# Nanobody mutations against an L,D-transpeptidase

The target, an L,D-transpeptidase sequence from Candidatus Comchoanobacteraceae: MHSLKKNESCIFILGRIQELRLCHQGQILKYPISTAKRGYGEQHNSFKTPRGWHYVRAIIGKEQPINTFFKARRPSNLSQDISGRILWLCGLESHNHTPQQHSMLRYIYIHGTPRKFLKTPSSIGCINMYNQDIAALCQKIPRYCKVFIDGEE

The starting binder, a nanobody: EVQLVESGGGLVQPGGSLRLSCAASGRTFDDLDMGWFRQAPGKGRELVASITNDSGFTYYPDSVEGRFTISRDNAKRMVYLQMNSLRAEDTAVYYCAAGDPDRAGGGPQYWGQGTQVTVSS

Computed backbone of the complex, before any changes:
Amino acid sequence: MHSLKKNESCIFILGRIQELRLCHQGQILKYPISTAKRGYGEQHNSFKTPRGWHYVRAIIGKEQPINTFFKARRPSNLSQDISGRILWLCGLESHNHTPQQHSMLRYIYIHGTPRKFLKTPSSIGCINMYNQDIAALCQKIPRYCKVFIDGEE
Amino acid sequence: EVQLVESGGGLVQPGGSLRLSCAASGRTFDDLDMGWFRQAPGKGRELVASITNDSGFTYYPDSVEGRFTISRDNAKRMVYLQMNSLRAEDTAVYYCAAGDPDRAGGGPQYWGQGTQVTVSS
């Protein structure tokens, strides 16, 4: 468990209520999200959202318009489900960063989407946000921001 | 399709260095993230280094951080692993692997056949 320094930002994914909470400078900001339709799990090819502590290893697209689409983490003129910003997660615990259960190798992102998910689990593993919300989030978090993914129950 | 062939393994004394190379063939190399994995006898494979398709981000586990360096040359279709300050516990078969960012969920889709690294006095 990595310790949280004073004034350090931290993201909590509350799977039960499909809500992302950012703890930032003594404030809690809340955003609707959509996690995997199939629930929570760490195995490759499970199409489930992995649980536990992660960190944001990379932030892609901060310099782009907030509705930019991405393919292979590059801006694309073609409509894509992955849009806005990409926060690429890396696991910090043994159950989410071994070679067989590795969130980074599964390309588990927090990313924007043009799709209206209405706080309903509907992804294949990633954590979806509306593009305006992830853009606001990216203005506040540092590189390597810690992320805790709390699945149902 | 992508084919990966490793080279540069061998026997080295503790504290020594080796440089592994991975030659890639195929039409999509520039779009792929690349990594090196290792497998010691009786153990599962473990990631030891990865590098993104644009070389913008690297990753190393704590066990090799500061000792191993991954790099790539997209023009030559090559991936390298520089291994310094080698220890007996680095003894393993080392595999080059490639993952497609657009084919999420399954881990690396392409694997080489491996090259043996042995660290022994």
């Amino acid at each position: 468990m990595h310790s949280l320094k004073k004034n350090e930002s931290c993201i909590f994914i509350l799977g039960r209520i499909q809500e992302l909470r950012l703890c930032h400078q003594g404030q809690i900001l809340k955003y609707p999200i959509s996690t995997a339709k199939r629930g929570y799990g760490e195995q490759h090819n499970s199409f489930k959202t992995p649980r536990g502590w992660h960190y944001v290893r990379a932030i892609i697209g901060k310099e782009q318009p907030i509705n930019t689409f991405f393919k292979a983490r590059r801006p694309s003129n073609l409509s894509q489900d992955i849009s806005g910003r990409i926060l690429w997660l890396c696991g910090l615990e043994s159950h989410n960063h071994t070679p067989q259960q590795h969130s980074m190798l599964r390309y588990i992102y927090i990313h924007g989407t043009p799709r209206k998910f209405l706080k309903t689990p509907s992804s294949i593993g990633c954590i979806n946000m509306y593009n305006q919300d992830i853009a606001a989030l990216c203005q506040k978090i540092p590189r390597y921001c810690k992320v805790f993914i709390d699945g149902e129950e | 399709e992508v084919q990966l062939v490793e080279s540069g393994g061998g026997l080295v004394q503790p504290g020594g260095s080796l440089r592994l190379s991975c030659a890639a063939s195929g039409r999509t190399f520039d779009d792929l993230d690349m990594g090196w994995f290792r497998q010691a006898p009786g153990k599962g494979r473990e990631l030891v280094a990865s590098i993104t398709n644009d070389s913008g981000f690297t990753y190393y586990p704590d066990s090799v951080e500061g000792r191993f360096t991954i790099s790539r040359d997209n023009a030559k279709r090559m991936v390298y692993l520089q291994m310094n300050s080698l220890r007996a516990e680095d003894t393993a078969v080392y595999y080059c692997a490639a993952g497609d960012p657009d084919r999420a969920g399954g881990g690396p889709q392409y694997w080489g056949q491996g090259t043996q690294v042995t660290v022994s006095s």

Residues are numbered sequentially along each chain, without an antibody numbering scheme. All structures and binding outcomes here are computed, and none has been checked by experiment.

The target site includes a basic loop (Lys71, Ala72, Arg73, Arg74), strand residues Arg57, Ala58 and Trp88, and a short helix (Met104 to Arg106) followed by Tyr107. The binder reaches it with all three antigen-binding loops, CDR1 to CDR3, and part of its framework.

## Round 1: p.Asp33Asn + p.Asn53Asp + p.Gln109Ile

Do these mutations cost us anything in binding? Yes, predicted binding falls sharply.

Binder Asp33, in CDR1, forms a salt bridge with target Arg73, and both hydrogen-bonds to and packs against target Tyr107. Binder Asn53 only grazes the basic loop, and Gln109 has no lasting contact. The variant cannot be placed reliably. Losing the charge at 33 is a plausible cause, though the mutations are not separated.

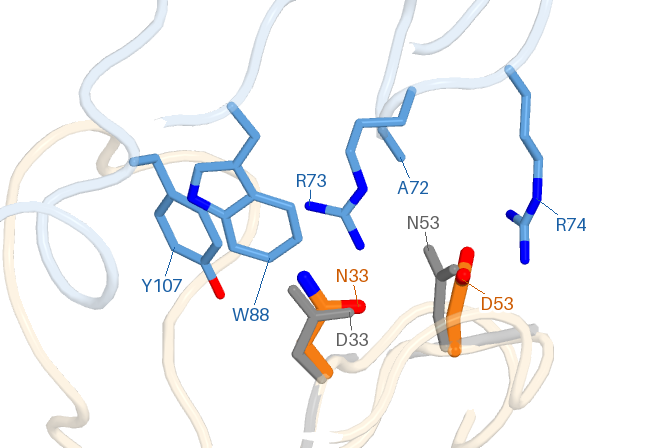
Binder p.Asp33Asn and p.Asn53Asp, overlaid on the earlier pose near target Arg73, Arg74 and Tyr107, with old side chains gray, new ones orange and target residues blue. The close-ups each come from a single predicted structure, whose polar contacts are dashed; the text follows the consensus of the predictions, so the two can differ.

## Round 2: p.Thr52Ile + p.Phe57Tyr + p.Pro101Thr

True or false: this combination makes the binder weaker. True, it is predicted to be weaker.

In CDR2, Ile52 packs on target Trp88 as threonine does, while the ring at 57 shifts from target Ala58 to Arg57. In CDR3, Thr101 keeps proline's contact with target Arg73 and Tyr107 but loses Ala72. New contacts appear elsewhere, yet binder Asp33, Thr58 and Gly105 lose hydrogen bonds, which may outweigh them.

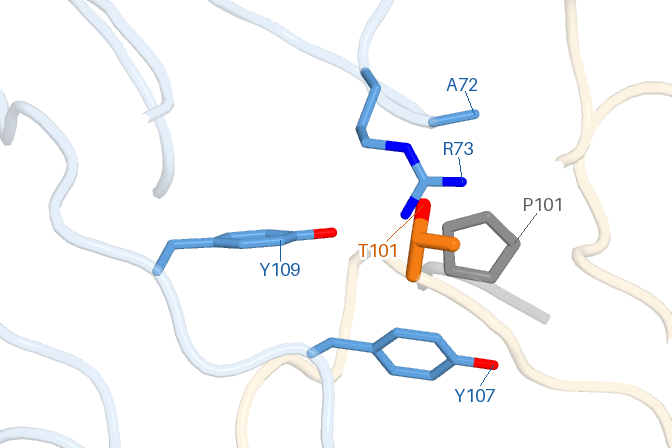
Binder p.Pro101Thr beside target Ala72, Arg73 and Tyr107.

## Round 3: p.Asp33Gln

Would ordering p.Asp33Gln give me a better binder than I have now? No, the prediction is a far worse one.

Glutamine still packs on target Tyr107 but no longer hydrogen-bonds to it, and the salt bridge to target Arg73 becomes a neutral hydrogen bond. Binder Pro101 also leaves that tyrosine. Since this mutation stands alone, it suggests that the position needs aspartate's charge, its short reach, or both.

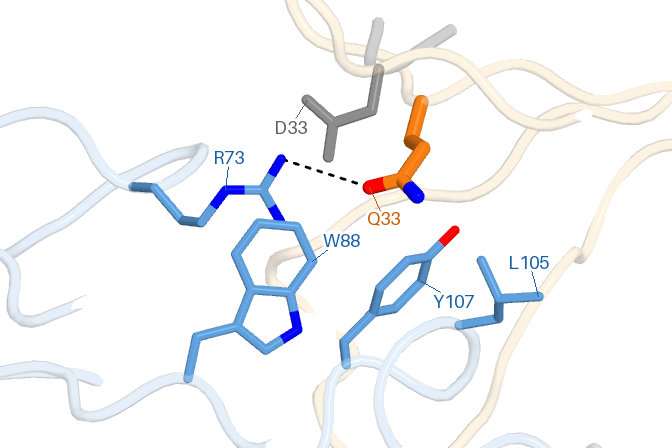
Binder p.Asp33Gln with target Arg73 and Tyr107.

## Round 4: p.Asp100Thr + p.Pro108Asp

Does this variant bind the target more tightly than the best design so far? No, its modelled binding is weaker.

Binder residue 100 only brushes target Tyr107 before and after, and 108 has no steady contact either way. Nearby, binder Asp102 gains packing on target Ile82 but loses its salt bridge to Lys71. An indirect change in the shape of CDR3 may be responsible.

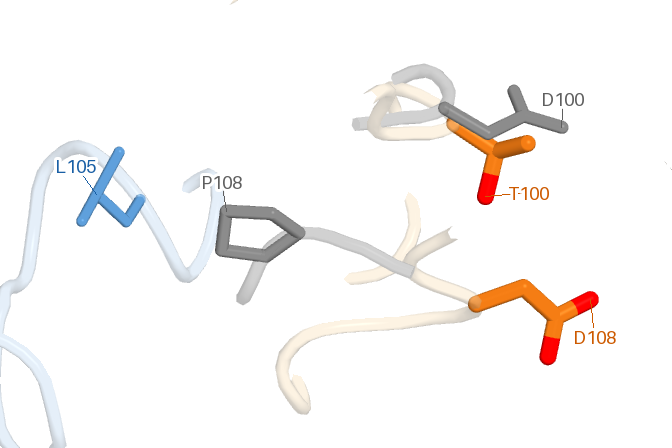
Binder p.Asp100Thr and p.Pro108Asp, with target Leu105.

## Round 5: p.Asp33Met + p.Asp100Leu

Is there a binding cost to this pair? Yes, a large predicted loss.

Two binder carboxylates become hydrophobic side chains, and no dependable pose emerges. Asp100 has little direct contact to lose, whereas methionine cannot replace Asp33's salt bridge to target Arg73. Position 33 is the likelier culprit, consistent with round 3.

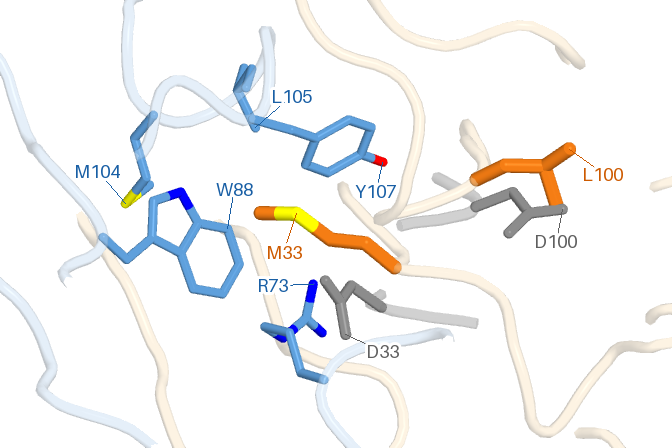
Binder p.Asp33Met and p.Asp100Leu near target Arg73, Leu105 and Tyr107.

## Round 6: p.Ser50Thr

True or false: p.Ser50Thr weakens the binder. False, it is predicted to strengthen it.

Ser50, in CDR2, lightly touches target Met104, and threonine brushes Leu105 as well. The added methyl group may fill a little space or steady the binder's strand, but such faint contacts do not fully explain the gain. This variant becomes the best design so far.

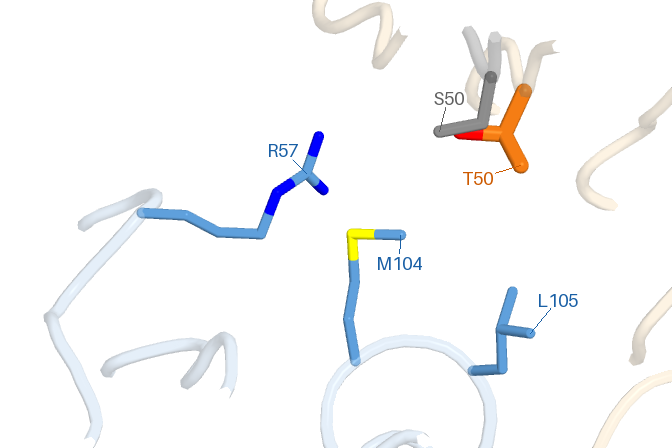
Binder p.Ser50Thr facing target Met104 and Leu105.

## Round 7: p.Phe57Leu + p.Asp102Thr + p.Ala104Ser

Would ordering this variant get me a better binder? Yes, a better one by prediction.

Binder Phe57 rests on target Ala58 and Arg143, whereas the smaller leucine settles against Arg57 and Trp88. Binder Thr102 packs on target Lys71 and Ala72, giving up aspartate's salt bridge and backbone hydrogen bond to them. Binder 104 remains a marginal contact. Better packing may compensate for the lost polar bonds, but no single mutation can be credited. All three are carried forward.

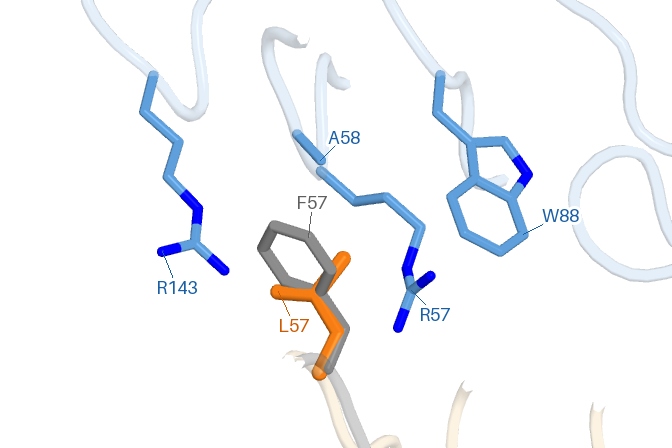
Binder p.Phe57Leu among target Arg57, Ala58, Trp88 and Arg143.

## Round 8: p.Asp30Asn + p.Asn53His

Does this variant bind more tightly than the best design so far? Yes, computed binding is tighter.

Binder Asp30 has no steady contact at this stage, and asparagine merely grazes target Arg74. Position 53 changes much more: where asparagine skims the basic loop, histidine packs on target Ala72 and Arg74 and hydrogen-bonds to both. Binder Asp54 gains a salt bridge to target Arg73, although binder Leu57 leaves target Trp88. The contacts point to histidine, without isolating it. Both mutations are kept.

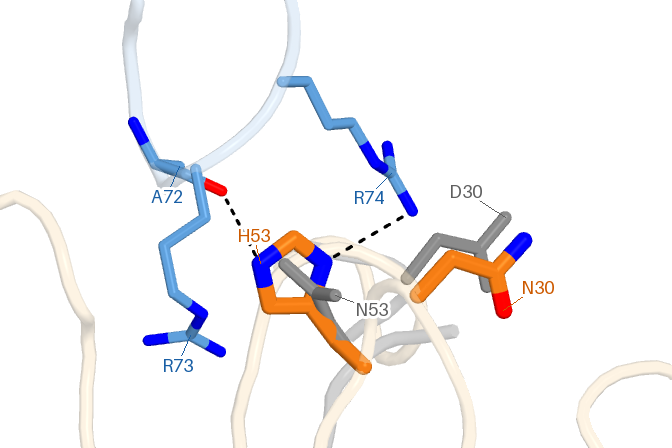
Binder p.Asn53His and p.Asp30Asn beside target Ala72, Arg73 and Arg74.

## Round 9: p.His53Asp

Does p.His53Asp cost us any binding? Yes, binding is predicted to drop.

Aspartate forms salt bridges with target Arg73 and Arg74, but histidine's packing and hydrogen bonds disappear. Binder Asp31 and Asp54 also lose their salt bridges to those same arginines. The new carboxylate appears to compete with its neighbours for partners that are already engaged.

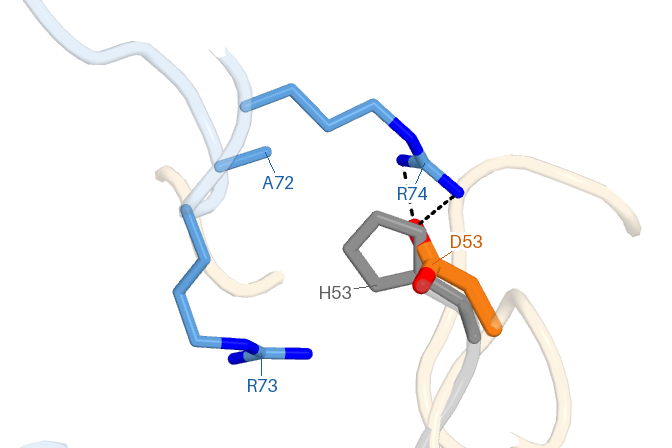
Binder p.His53Asp with target Ala72, Arg73 and Arg74.

## Round 10: p.Thr50Asp + p.Tyr59Ile

True or false: this pair gives a weaker binder. True, and the predicted loss is large.

Binder Asp50 turns a faint contact with target Arg57 into a salt bridge. At 59, in CDR2, tyrosine packs on target Cys90 and Met104, while isoleucine trades Cys90 for Arg57. Binder Leu57 and Thr58 both lose hold of that arginine. Disturbing it, removing the aromatic ring, or placing a charge near the hydrophobic helix face could each contribute.

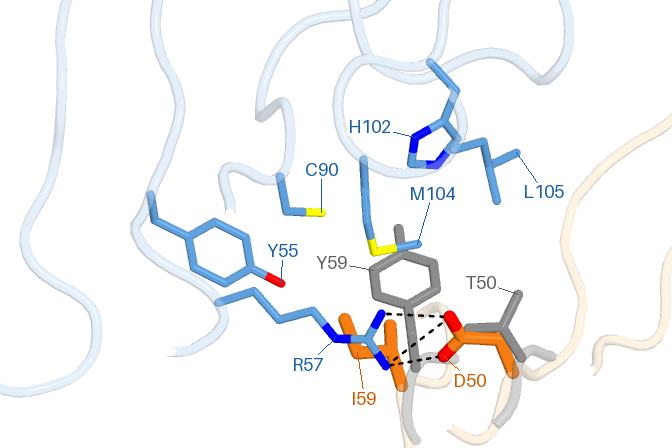
Binder p.Tyr59Ile and p.Thr50Asp near target Arg57, Cys90 and Met104.

## Round 11: p.Leu57Phe + p.Thr58Asp + p.Gly107Asn

Would I get a better binder by ordering this one? No, it is expected to be much worse.

Phenylalanine at binder 57 leaves target Arg57 and returns to Ala58 and Arg143. Binder 58 keeps its backbone hydrogen bond to target Arg57, and binder Asn107 packs on target His44, which glycine only brushes. Binder Asp54 loses its packing and salt bridge with target Arg73. A shifted CDR2 or a less flexible CDR3 might account for the decline.

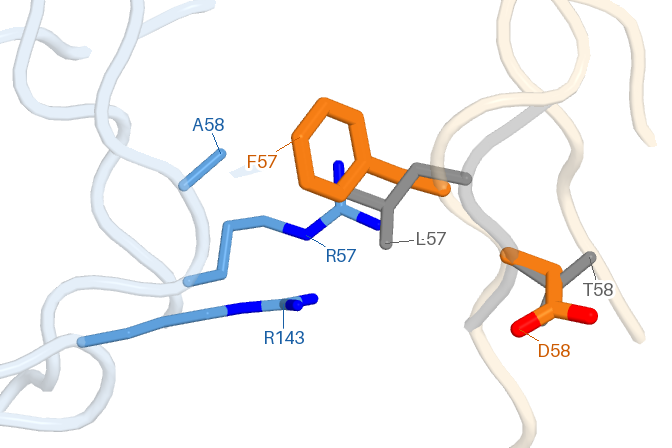
Binder p.Leu57Phe and p.Thr58Asp with target Arg57, Ala58 and Arg143.

## Round 12: p.Tyr59Leu + p.Pro101Thr

Is this variant a tighter binder than the best design so far? No, modelled binding is far weaker.

Leucine at binder 59 only skims target Cys90 and Met104, where tyrosine packs. Binder Thr101 retains proline's contacts with target Ala72 and Tyr107, but neighbouring Thr102 comes away from target Lys71 and Ala72. Tyrosine's broad ring and proline's rigidity may both matter.

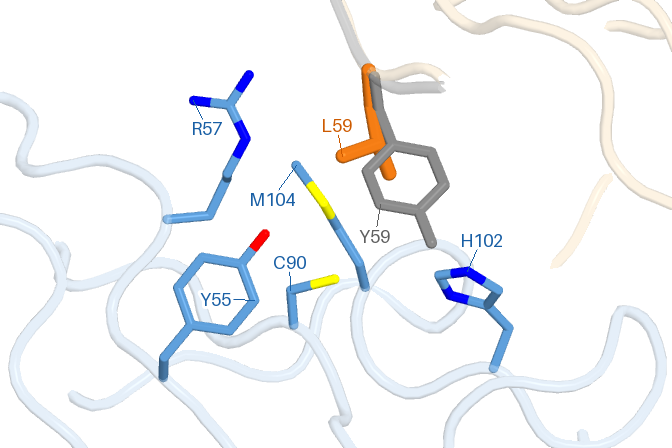
Binder p.Tyr59Leu near target Cys90, His102 and Met104.

## Round 13: p.His53Asp + p.Leu57Ile + p.Pro101Phe

Do we pay for these mutations in binding? Yes, heavily, according to the prediction.

They replace binder His53 on the basic loop, Leu57 on target Arg57, and Pro101 against target Ala72 and Tyr107. The resulting pose is too uncertain to read. Aspartate at 53 is already unfavorable alone, and a bulky phenylalanine may also crowd proline's niche.

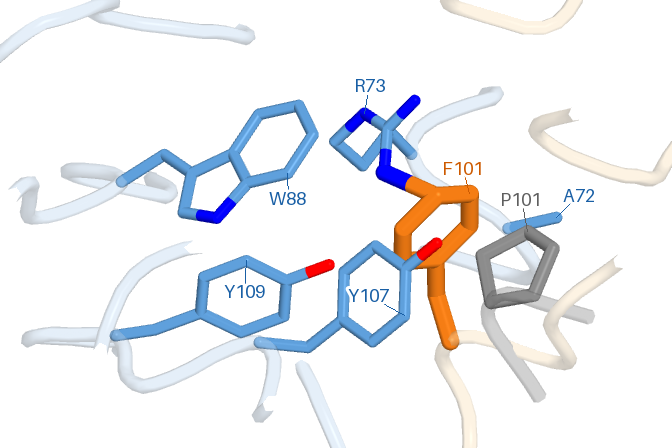
Binder p.Pro101Phe among target Ala72, Arg73 and Tyr107.

## Round 14: p.Asp33Ser + p.Pro108Thr

True or false: this variant is a weaker binder. True, predicted binding is much weaker.

Again there is no trustworthy pose. Binder Pro108 only grazes target Leu105, while Asp33 engages target Arg73 and Tyr107. Serine is short but neutral, so the result fits a need for negative charge at 33, although losing the proline may contribute.

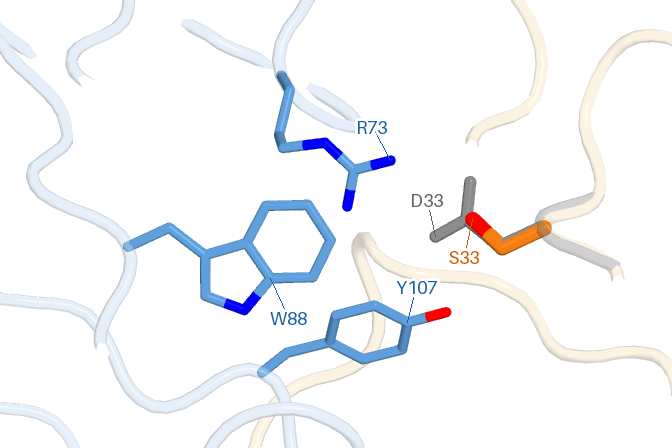
Binder p.Asp33Ser, overlaid on the earlier pose beside target Arg73, Trp88 and Tyr107.

## Round 15: p.Gly99Lys + p.Thr102Asp + p.Gly106Ala

Would ordering this variant improve on my present binder? No, it is predicted to be worse.

Binder Lys99 packs on target Tyr107, which glycine only brushes. Binder Asp102 restores the salt bridge to target Lys71 and the hydrogen bond to Ala72's backbone. The backbone hydrogen bond from binder 106 moves from target His44 to Asn45. Despite some further gains, framework Phe37 loses target Pro99 and Leu105, and binder Thr58 releases target Arg57. Replacing the CDR3 glycines may alter how the whole binder sits.

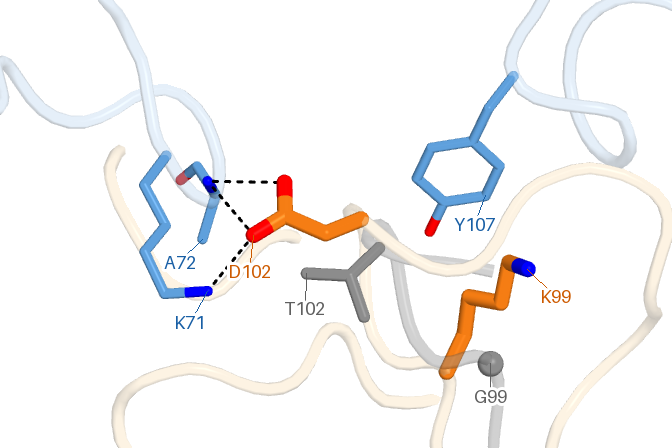
Binder p.Thr102Asp and p.Gly99Lys with target Lys71, Ala72 and Tyr107.

## The best design

The best design overall comes from round 8: EVQLVESGGGLVQPGGSLRLSCAASGRTFNDLDMGWFRQAPGKGRELVATITHDSGLTYYPDSVEGRFTISRDNAKRMVYLQMNSLRAEDTAVYYCAAGDPTRSGGGPQYWGQGTQVTVSS

It carries p.Asp30Asn + p.Ser50Thr + p.Asn53His + p.Phe57Leu + p.Asp102Thr + p.Ala104Ser. Its interface is modelled with confidence, and it is predicted to bind far better than the starting nanobody.

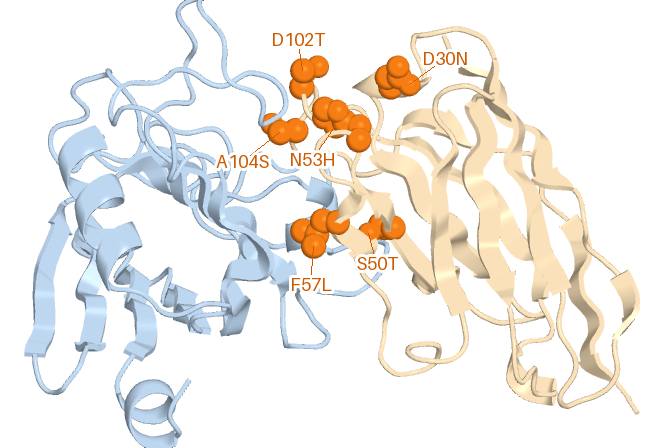
The whole final complex, with the target pale blue, the binder pale orange and side chains that differ from the start as orange spheres.

## What this target wants from a binder

The predictions most clearly favor aspartate at binder 33, engaging target Arg73 and Tyr107. Every variant with a neutral replacement fares far worse. Along the basic loop, they favor histidine at binder 53 for packing and hydrogen bonding, with binder Asp31 and Asp54 supplying charge to target Arg74 and Arg73.

Elsewhere in CDR2, they favor threonine at 50. With less certainty, because these change only in combinations, they favor leucine at 57 against target Arg57 and tyrosine at 59 against target Cys90 and Met104. The best design also keeps binder Thr52 on target Trp88 and framework Phe37 on target Pro99 and Leu105. In CDR3, the preferred arrangement has compact Pro101 and Thr102 against the basic loop, and glycines whose backbones hydrogen-bond to target His44, Asn45 and Arg106.

The predictions argue against neutralizing binder Asp33, and suggest caution in replacing CDR3's prolines and glycines. They also discourage adding acid simply because the site is basic: variants that gain a salt bridge through aspartate at binder 50, 53 or 102 all lose established contacts and are predicted to bind less well.